User: The target is a response regulator receiver domain-containing protein from Acetobacteraceae.

Target sequence: MTGAEESCDVVVLEDDELVRDVLTDIIEDEGFAVCPAATADDALAQLDAHRCCSLLLTDIDLGPGPDGFETARVAQERHPALPVIYLTGRPGHANDRRFGPKERFLAKPFRTRELIDAMRSLGVVPQGA

Starting minibinder: NREKEREAQKLLDKLAAAPSQEAFDELEEEFVNHVKENAADLSDRAFERIMRRYMRIVKKRLQ

Predicted starting complex, target first:
């Protein structure tokens, strides 16, 4: 049995292990293949390795190094069609930023359904659908 | 405000004990709305406590 290339529908960039695990579980429960990443460098490497990836989901605050906005900018330069969902730590943090048609914003806390709805609004489809 | 955190924690108690997916969804909406409506009244530490507990509840339910 030869191995197939792993597919990845969504790269999840979140430095907090608990939050990263929960986001991964929510998204996988809906049938998506998830590549979790703890750092911007890992997320960018995962996106480069998985050309079929259809979404970057990133927390804005990632601790030391590039934040989620900077990471997404680099990701979209390399992958121009890639949509992005940004997660913020508190309500009201991103209300003055202009967002393009491939960008969505979710303030924490958000309902599980809000995350899935944002993904669908960007045309993100599970691999097994 | 401690009262706003206590209200959020009571909603999380109900969410953790939700007997069905429908009950969970309704309580989740109530919890999310409560925190968003009262964000200015929650300290950073209270917000973090609430959010980490919420994340653990969701994780356990998905297991």
């Amino acid at each position: 049995m030869t191995g197939a290339e792993e597919s990845c529908d969504v790269v999840v960039l979140e430095d907090d292990e608990l939050v990263r695990d929960v986001l991964t579980d929510i998204i996988e429960d809906e049938g998506f293949a998830v590549c979790p990443a703890a750092t911007a460098d890992d997320a960018l490497a995962q996106l480069d390795a998985h050309r079929c990836c259809s979404l970057l989901l990133t927390d804005i605050d990632l601790g030391p190094g590039p934040d989620g906005f900077e990471t997404a900018r680099v990701a979209q330069e390399r992958h121009p069609a890639l949509p992005v969902i940004y997660l913020t730590g508190r309500p009201g943090h991103a209300n003055d930023r202009r967002f393009g048609p491939k960008e969505r914003f979710l303030a924490k806390p958000f309902r599980t359904r809000e995350l899935i709805d944002a993904m669908r609004s960007l045309g993100v489809v599970p691999q097994g659908a | 405000n401690r009262e706003k955190e206590r209200e959020a924690q009571k909603l999380l108690d109900k969410l953790a004990a939700a007997p069905s997916q429908e009950a969970f969804d309704e309580l989740e909406e109530e919890f999310v709305n409560h925190v968003k409506e009262n964000a200015a009244d929650l300290s950073d530490r209270a917000f973090e406590r609430i959010m980490r507990r919420y994340m653990r509840i969701v994780k356990k339910r998905l297991q």

All structures and changes in binding are computed predictions, unconfirmed by measurement.

What happens with Phe47 to His and Leu62 to Glu, in the binder's third helix?

Expert: The pair is predicted to destabilize the complex greatly. In the starting baseline, Phe47 rests against the target's Gly89, Arg90, Pro91 and Pro109, and Leu62 against its Asp25, Ile26 and Asp29. The variant cannot be placed reliably, so its contacts are unknown. Both replacements give up hydrophobic surface, and a glutamate might be repelled by those aspartates.

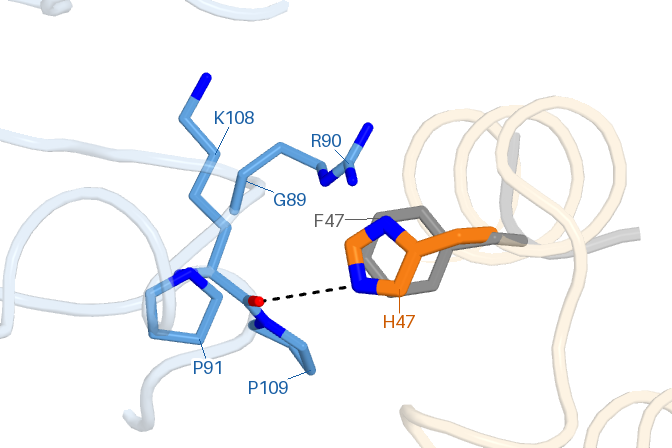
Phe47 to His near the target's Gly89, Arg90, Pro91 and Pro109, with the old side chain gray, the new one orange and target residues blue. Each close-up shows one of several predicted models, with close polar atoms joined by dashes; the text goes by what most predictions agree on, which may be fewer bonds.

User: What about Lys36 to His in the second helix, with Ala39 to Leu in the following loop?

Expert: This is a predicted gain, and both enter the baseline. His36 gives up lysine's salt bridge with the target's Glu114, but keeps the hydrogen bond to its Pro109 backbone and adds contact with its Ala107. Leu39 retains a backbone hydrogen bond to the target's Arg90 and now lies against that residue as well as Pro91. Closer packing may outweigh the lost charge pair.

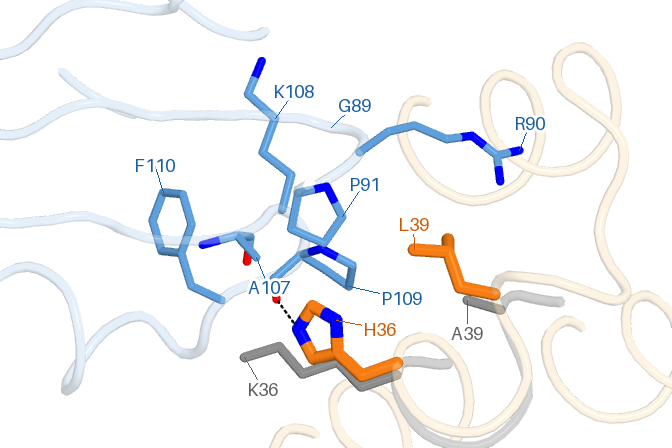
Lys36 to His and Ala39 to Leu, with the target's Arg90, Pro91, Ala107 and Pro109.

User: And Glu28 to Phe in the second helix, with Met55 to Ile in the third?

Expert: The variant is far less likely to bind, by the model. Glu28 hydrogen-bonds to both the side chain and backbone of the target's Thr112, which phenylalanine cannot do, though it touches the target's Phe110 and Arg111. Ile55 meets the same target residues as methionine: Leu18, Val19 and Val22. The missing hydrogen bonds are the more visible explanation.

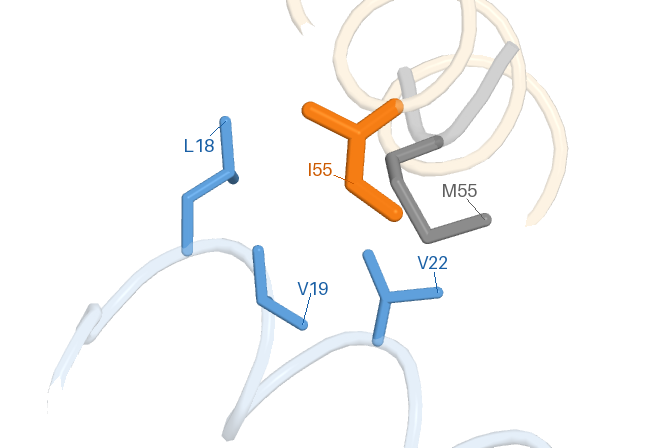
Met55 to Ile beside the target's Leu18, Val19 and Val22.

User: How do Val32 to Asp in the second helix and Ser43 to Asn in the loop fare?

Expert: They bring a large predicted loss. Val32 nestles against the target's Pro109, Phe110 and Arg111, whereas aspartate holds only Pro109 and brings negative charge near the target's Glu114. Either residue at 43 only grazes the target's Arg90, so the charge at 32 is the likelier cause.

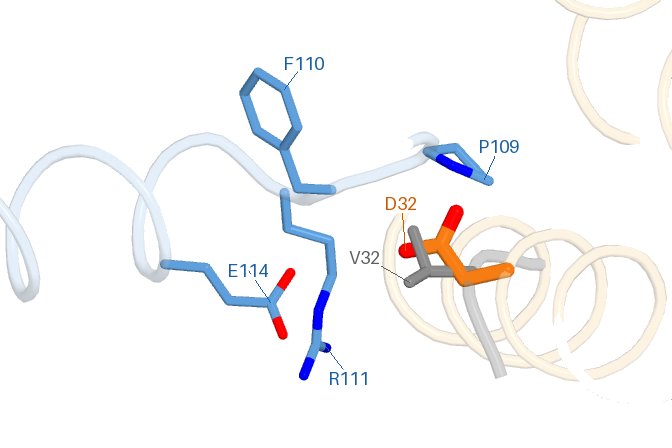
Val32 to Asp among the target's Pro109, Phe110, Arg111 and Glu114.

User: Suppose Phe47 to His comes with Met55 to Phe?

Expert: That combination is predicted to destabilize the complex. His47 keeps the target's Gly89 but loses its Lys108 and Pro109, while Phe55 preserves methionine's contacts and adds Lys108. The smaller, more polar ring at 47 probably covers the target's loop less well.

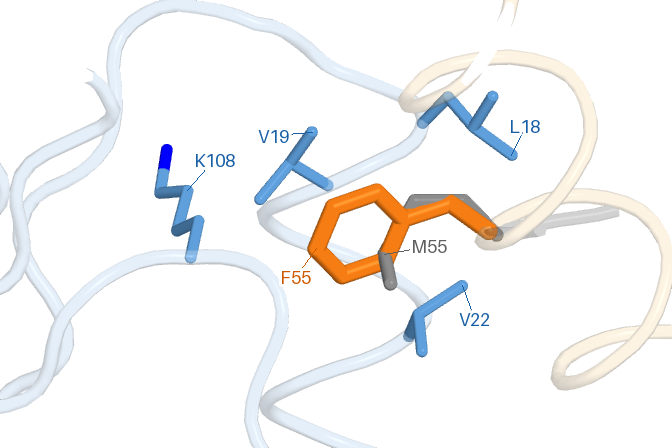
Met55 to Phe with the target's Leu18, Val19, Val22 and Lys108.

User: What about Asn1 to Ser at the binder's tip and Met51 to Leu in the third helix?

Expert: By the model this variant is more likely to bind, so it becomes the baseline. Residue 1 has no lasting target contact either way, and Leu51 touches the target's Lys108 and Pro109 just as methionine does. The contacts don't explain the gain, though the less flexible leucine might cost less to hold in place.

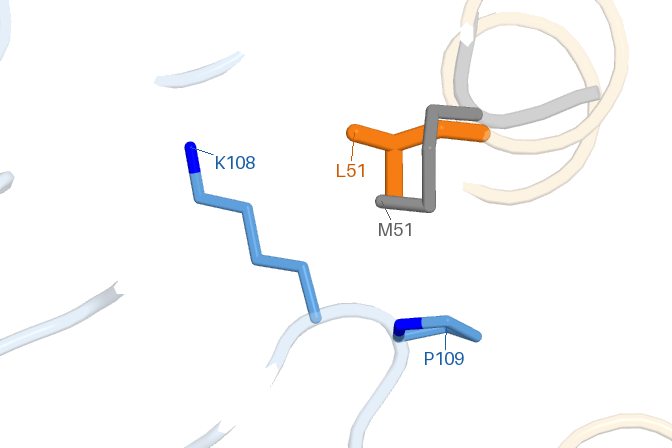
Met51 to Leu against the target's Lys108 and Pro109.

User: And Arg2 to Pro in the first helix, with Met55 to Phe?

Expert: The prediction is essentially unchanged, and the baseline stays. Residue 2 makes no persistent target contact, and Phe55 again adds the target's Lys108 without evident benefit. This tolerance points toward His47 as the cause of the earlier loss with Phe55.

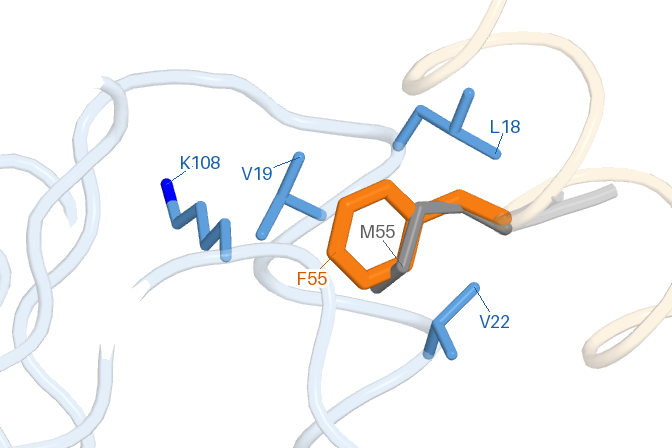
Met55 to Phe near the target's Leu18, Val19, Val22 and Lys108.

User: What do Lys59 to Tyr and Leu62 to Ile do, late in the third helix?

Expert: The result is a predicted loss. Tyr59 lies along the target's Asp21, Val22 and Asp25, but cannot form lysine's salt bridge with Asp25. Ile62 keeps the target's Asp25 and Ile26 while losing Asp29. This acidic stretch may prefer a positive partner, although either replacement could be responsible.

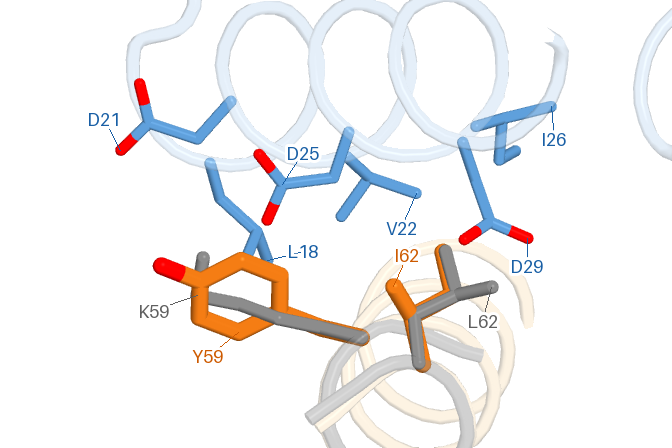
Lys59 to Tyr and Leu62 to Ile along the target's Asp21, Val22, Asp25, Ile26 and Asp29.

User: How about Leu39 to Tyr, with Arg52 to Tyr in the third helix?

Expert: Predicted stability stays about level, and neither is kept. Tyr39 adds a hydrogen bond to the target's Lys108 backbone. Tyr52 still touches the target's Leu18, but trades arginine's salt bridge with its Asp16 for a hydrogen bond. Gains and losses may cancel.

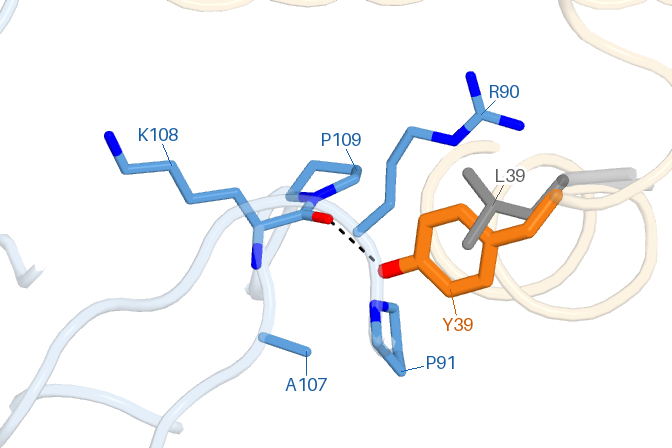
Leu39 to Tyr beside the target's Arg90, Pro91 and Lys108.

User: And Glu48 to Asp in the third helix, with Met55 to Phe?

Expert: The model sees neither gain nor loss, leaving the baseline in place. The shorter Asp48 avoids glutamate's like-charge approach to the target's Asp16, and Phe55 reaches its Lys108. However, the binder's Arg52 and Leu62 each lose a contact, perhaps offsetting any benefit.

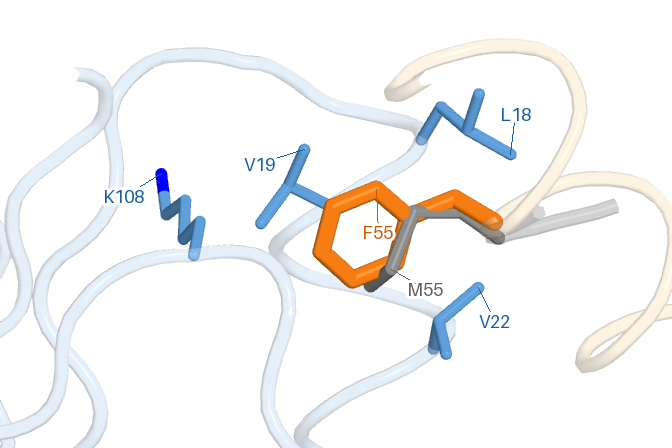
Met55 to Phe among the target's Leu18, Val19, Val22 and Lys108.

User: What happens with Val58 to Ile and Arg61 to Tyr, both in the third helix?

Expert: They are predicted to stabilize the complex and join the baseline. Ile58 meets the target's Val22 and Ile26, as valine does, and its extra carbon may fill that hydrophobic patch better. Neither residue at 61 steadily touches the target. The binder's Glu28 also gains packing against the target's Thr112, but the credit cannot be divided between the replacements.

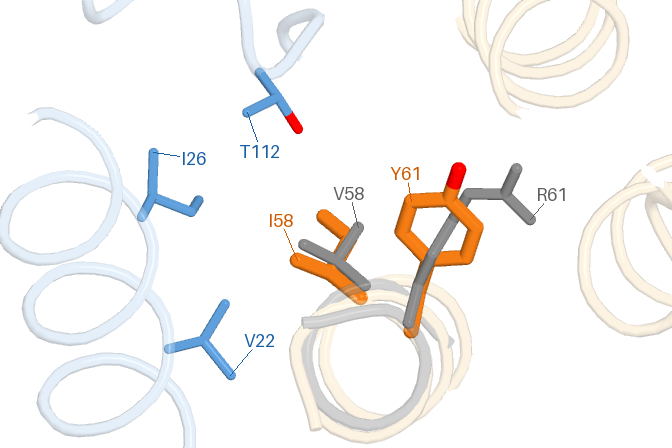
Val58 to Ile and Arg61 to Tyr, with the target's Val22, Ile26 and Thr112.

User: And Arg56 to Lys, in the same helix, with Ile58 to Tyr?

Expert: Here the predicted loss is large. Lys56 preserves arginine's contact with the target's Leu18. Tyr58 keeps the target's Val22 and Ile26 and even hydrogen-bonds to its Thr112, while the binder's Glu28 loses its packing there. The contacts explain little, but the ring may be too bulky.

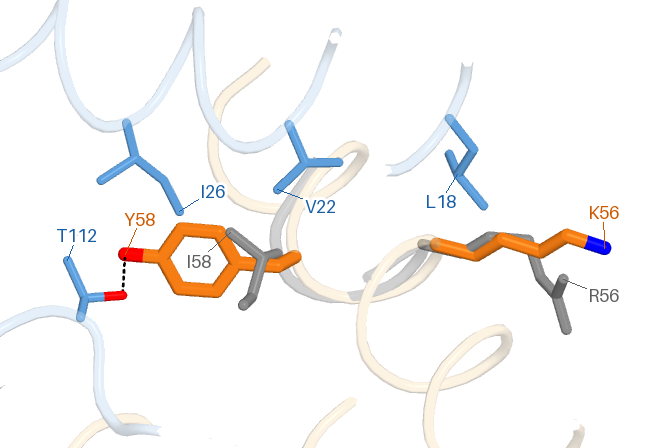
Ile58 to Tyr and Arg56 to Lys, with the target's Leu18, Val22, Ile26 and Thr112.

User: What about Glu28 to Gln and His36 to Met?

Expert: This variant is less likely to bind, by the model. Gln28 keeps both hydrogen bonds to the target's Thr112, but lacks a negative charge beside its Arg111. Met36 shifts to the target's Pro91, abandoning Ala107 and the hydrogen bond to Pro109. Either change could contribute.

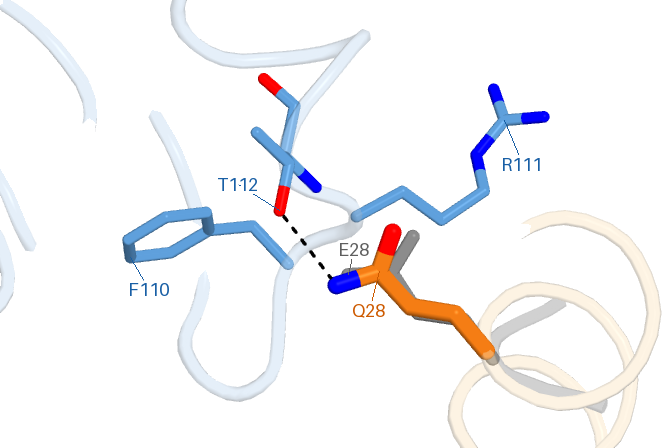
Glu28 to Gln beside the target's Phe110, Arg111 and Thr112.

User: How do Arg56 to Glu and Gln63 to Asn, at the binder's C-terminus, compare?

Expert: They leave the prediction much the same and are not adopted. Glu56 only brushes the target's Leu18, where arginine sits against it, and Asn63 picks up a faint contact with the target's Asp25. Since even a charge reversal is tolerated, position 56 seems peripheral.

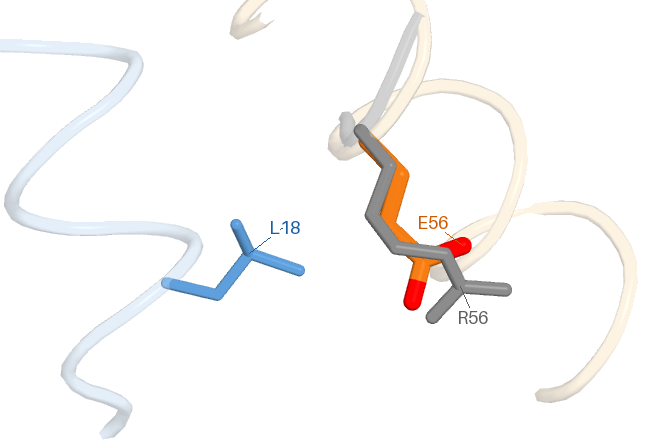
Arg56 to Glu near the target's Leu18.

User: And His36 to Tyr with Leu51 to Trp?

Expert: Together they are predicted to destabilize the complex. Trp51 extends leucine's contacts to the target's Val19 and Phe110, but Tyr36 loses all stable contact, and the binder's Leu42 drops its backbone hydrogen bond to the target's Arg90. The larger rings may disturb the fit around the target's loops.

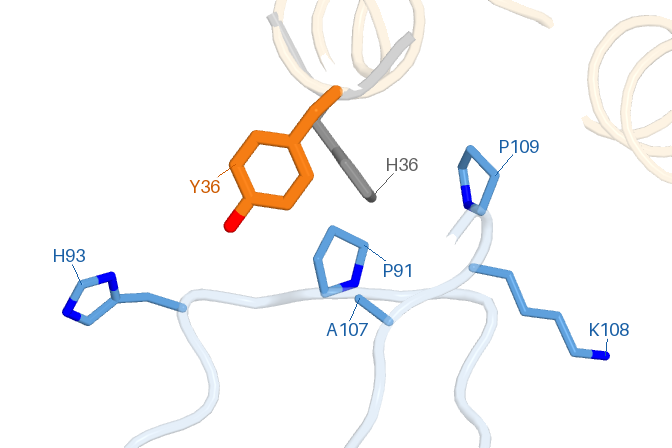
His36 to Tyr near the target's Pro91, Ala107, Lys108 and Pro109.

User: What about Asp44 to Ser and Tyr54 to Trp, in the third helix?

Expert: No appreciable change is predicted, so the baseline stands. Ser44 forfeits the salt bridge with the target's Arg90. Trp54 loses tyrosine's hydrogen bond to the target's Phe110 backbone, but spreads across its Lys108, Pro109 and Phe110. Broader packing may compensate for the polar losses.

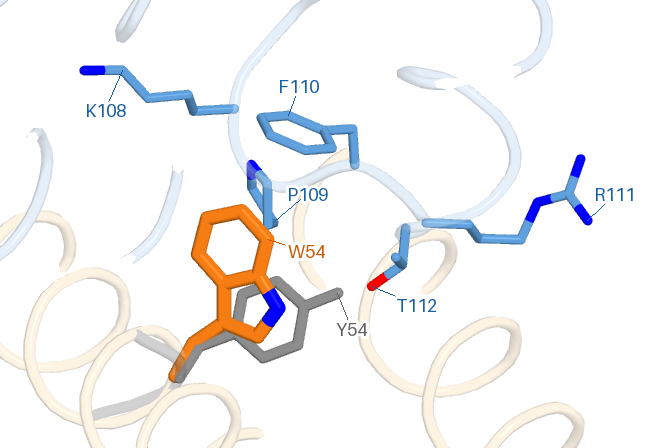
Tyr54 to Trp against the target's Lys108, Pro109 and Phe110.

User: And His36 to Met with Leu51 to Gln?

Expert: The model predicts a loss. Met36 only skims the target's Ala107 to Pro109, without histidine's hydrogen bond, and polar Gln51 keeps the target's Lys108 but leaves Pro109. Both loosen the hold on that proline, a plausible cause.

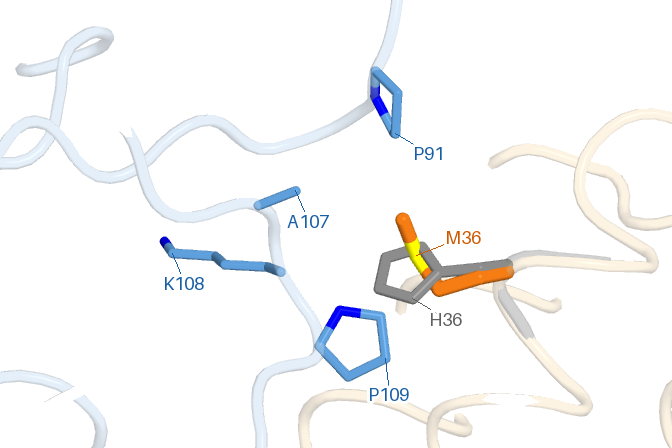
His36 to Met with the target's Pro91, Ala107, Lys108 and Pro109.

User: What do Glu28 to Arg and Leu62 to Val do?

Expert: They make binding much less likely, by the model. Arg28 retains a hydrogen bond to the target's Thr112 but loses the one to its backbone, and puts positive charge near the target's Arg111. The shorter Val62 no longer reaches the target's Ile26, and the binder's Ile58 loses it too. Both sites probably suffer.

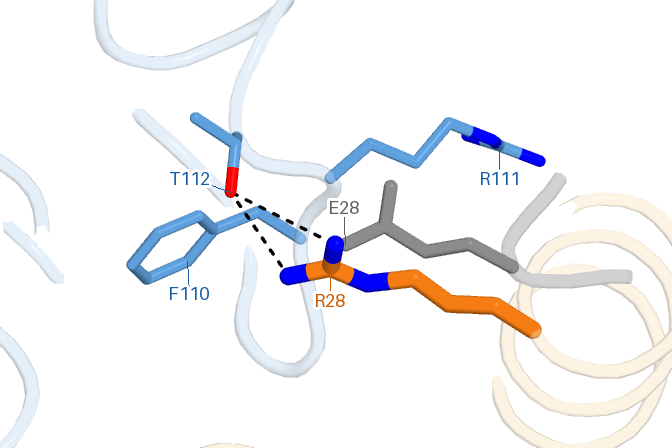
Glu28 to Arg beside the target's Phe110, Arg111 and Thr112.

User: Which design is best overall, and what does this target want?

Expert: The best is the standing baseline, carrying Asn1 to Ser, Lys36 to His, Ala39 to Leu, Met51 to Leu, Val58 to Ile and Arg61 to Tyr. It has a confidently modelled interface and a large predicted gain over the start.

Final sequence: SREKEREAQKLLDKLAAAPSQEAFDELEEEFVNHVHENLADLSDRAFERILRRYMRIIKKYLQ

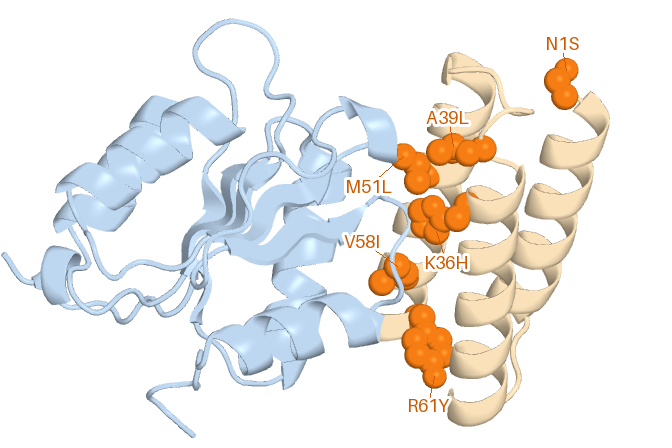
The whole final complex, with the target pale blue, the binder pale orange and side chains that differ from the start as orange spheres.

Because replacements come in pairs, individual preferences are inferences. The predictions favor hydrophobic cover around the target's Pro109, supplied by the binder's Phe31, Val32, Val35, Phe47, Leu51 and Tyr54, with His36 bonding to the proline's backbone and Leu39 against the target's Pro91. On the target's helix from Leu18 to Ile26, they favor methionine or phenylalanine at binder position 55, isoleucine at 58 and leucine at 62. They also favor keeping Glu28 for hydrogen bonds to the target's Thr112, and Lys59 opposite its Asp25.

The binder's salt bridges at 44 and 52 appear exchangeable, and position 56 looks permissive. The predictions argue against charge at 32, polar residues at 47 or 51, bulky rings at 51 or 58, and giving up Glu28, His36 or Leu62.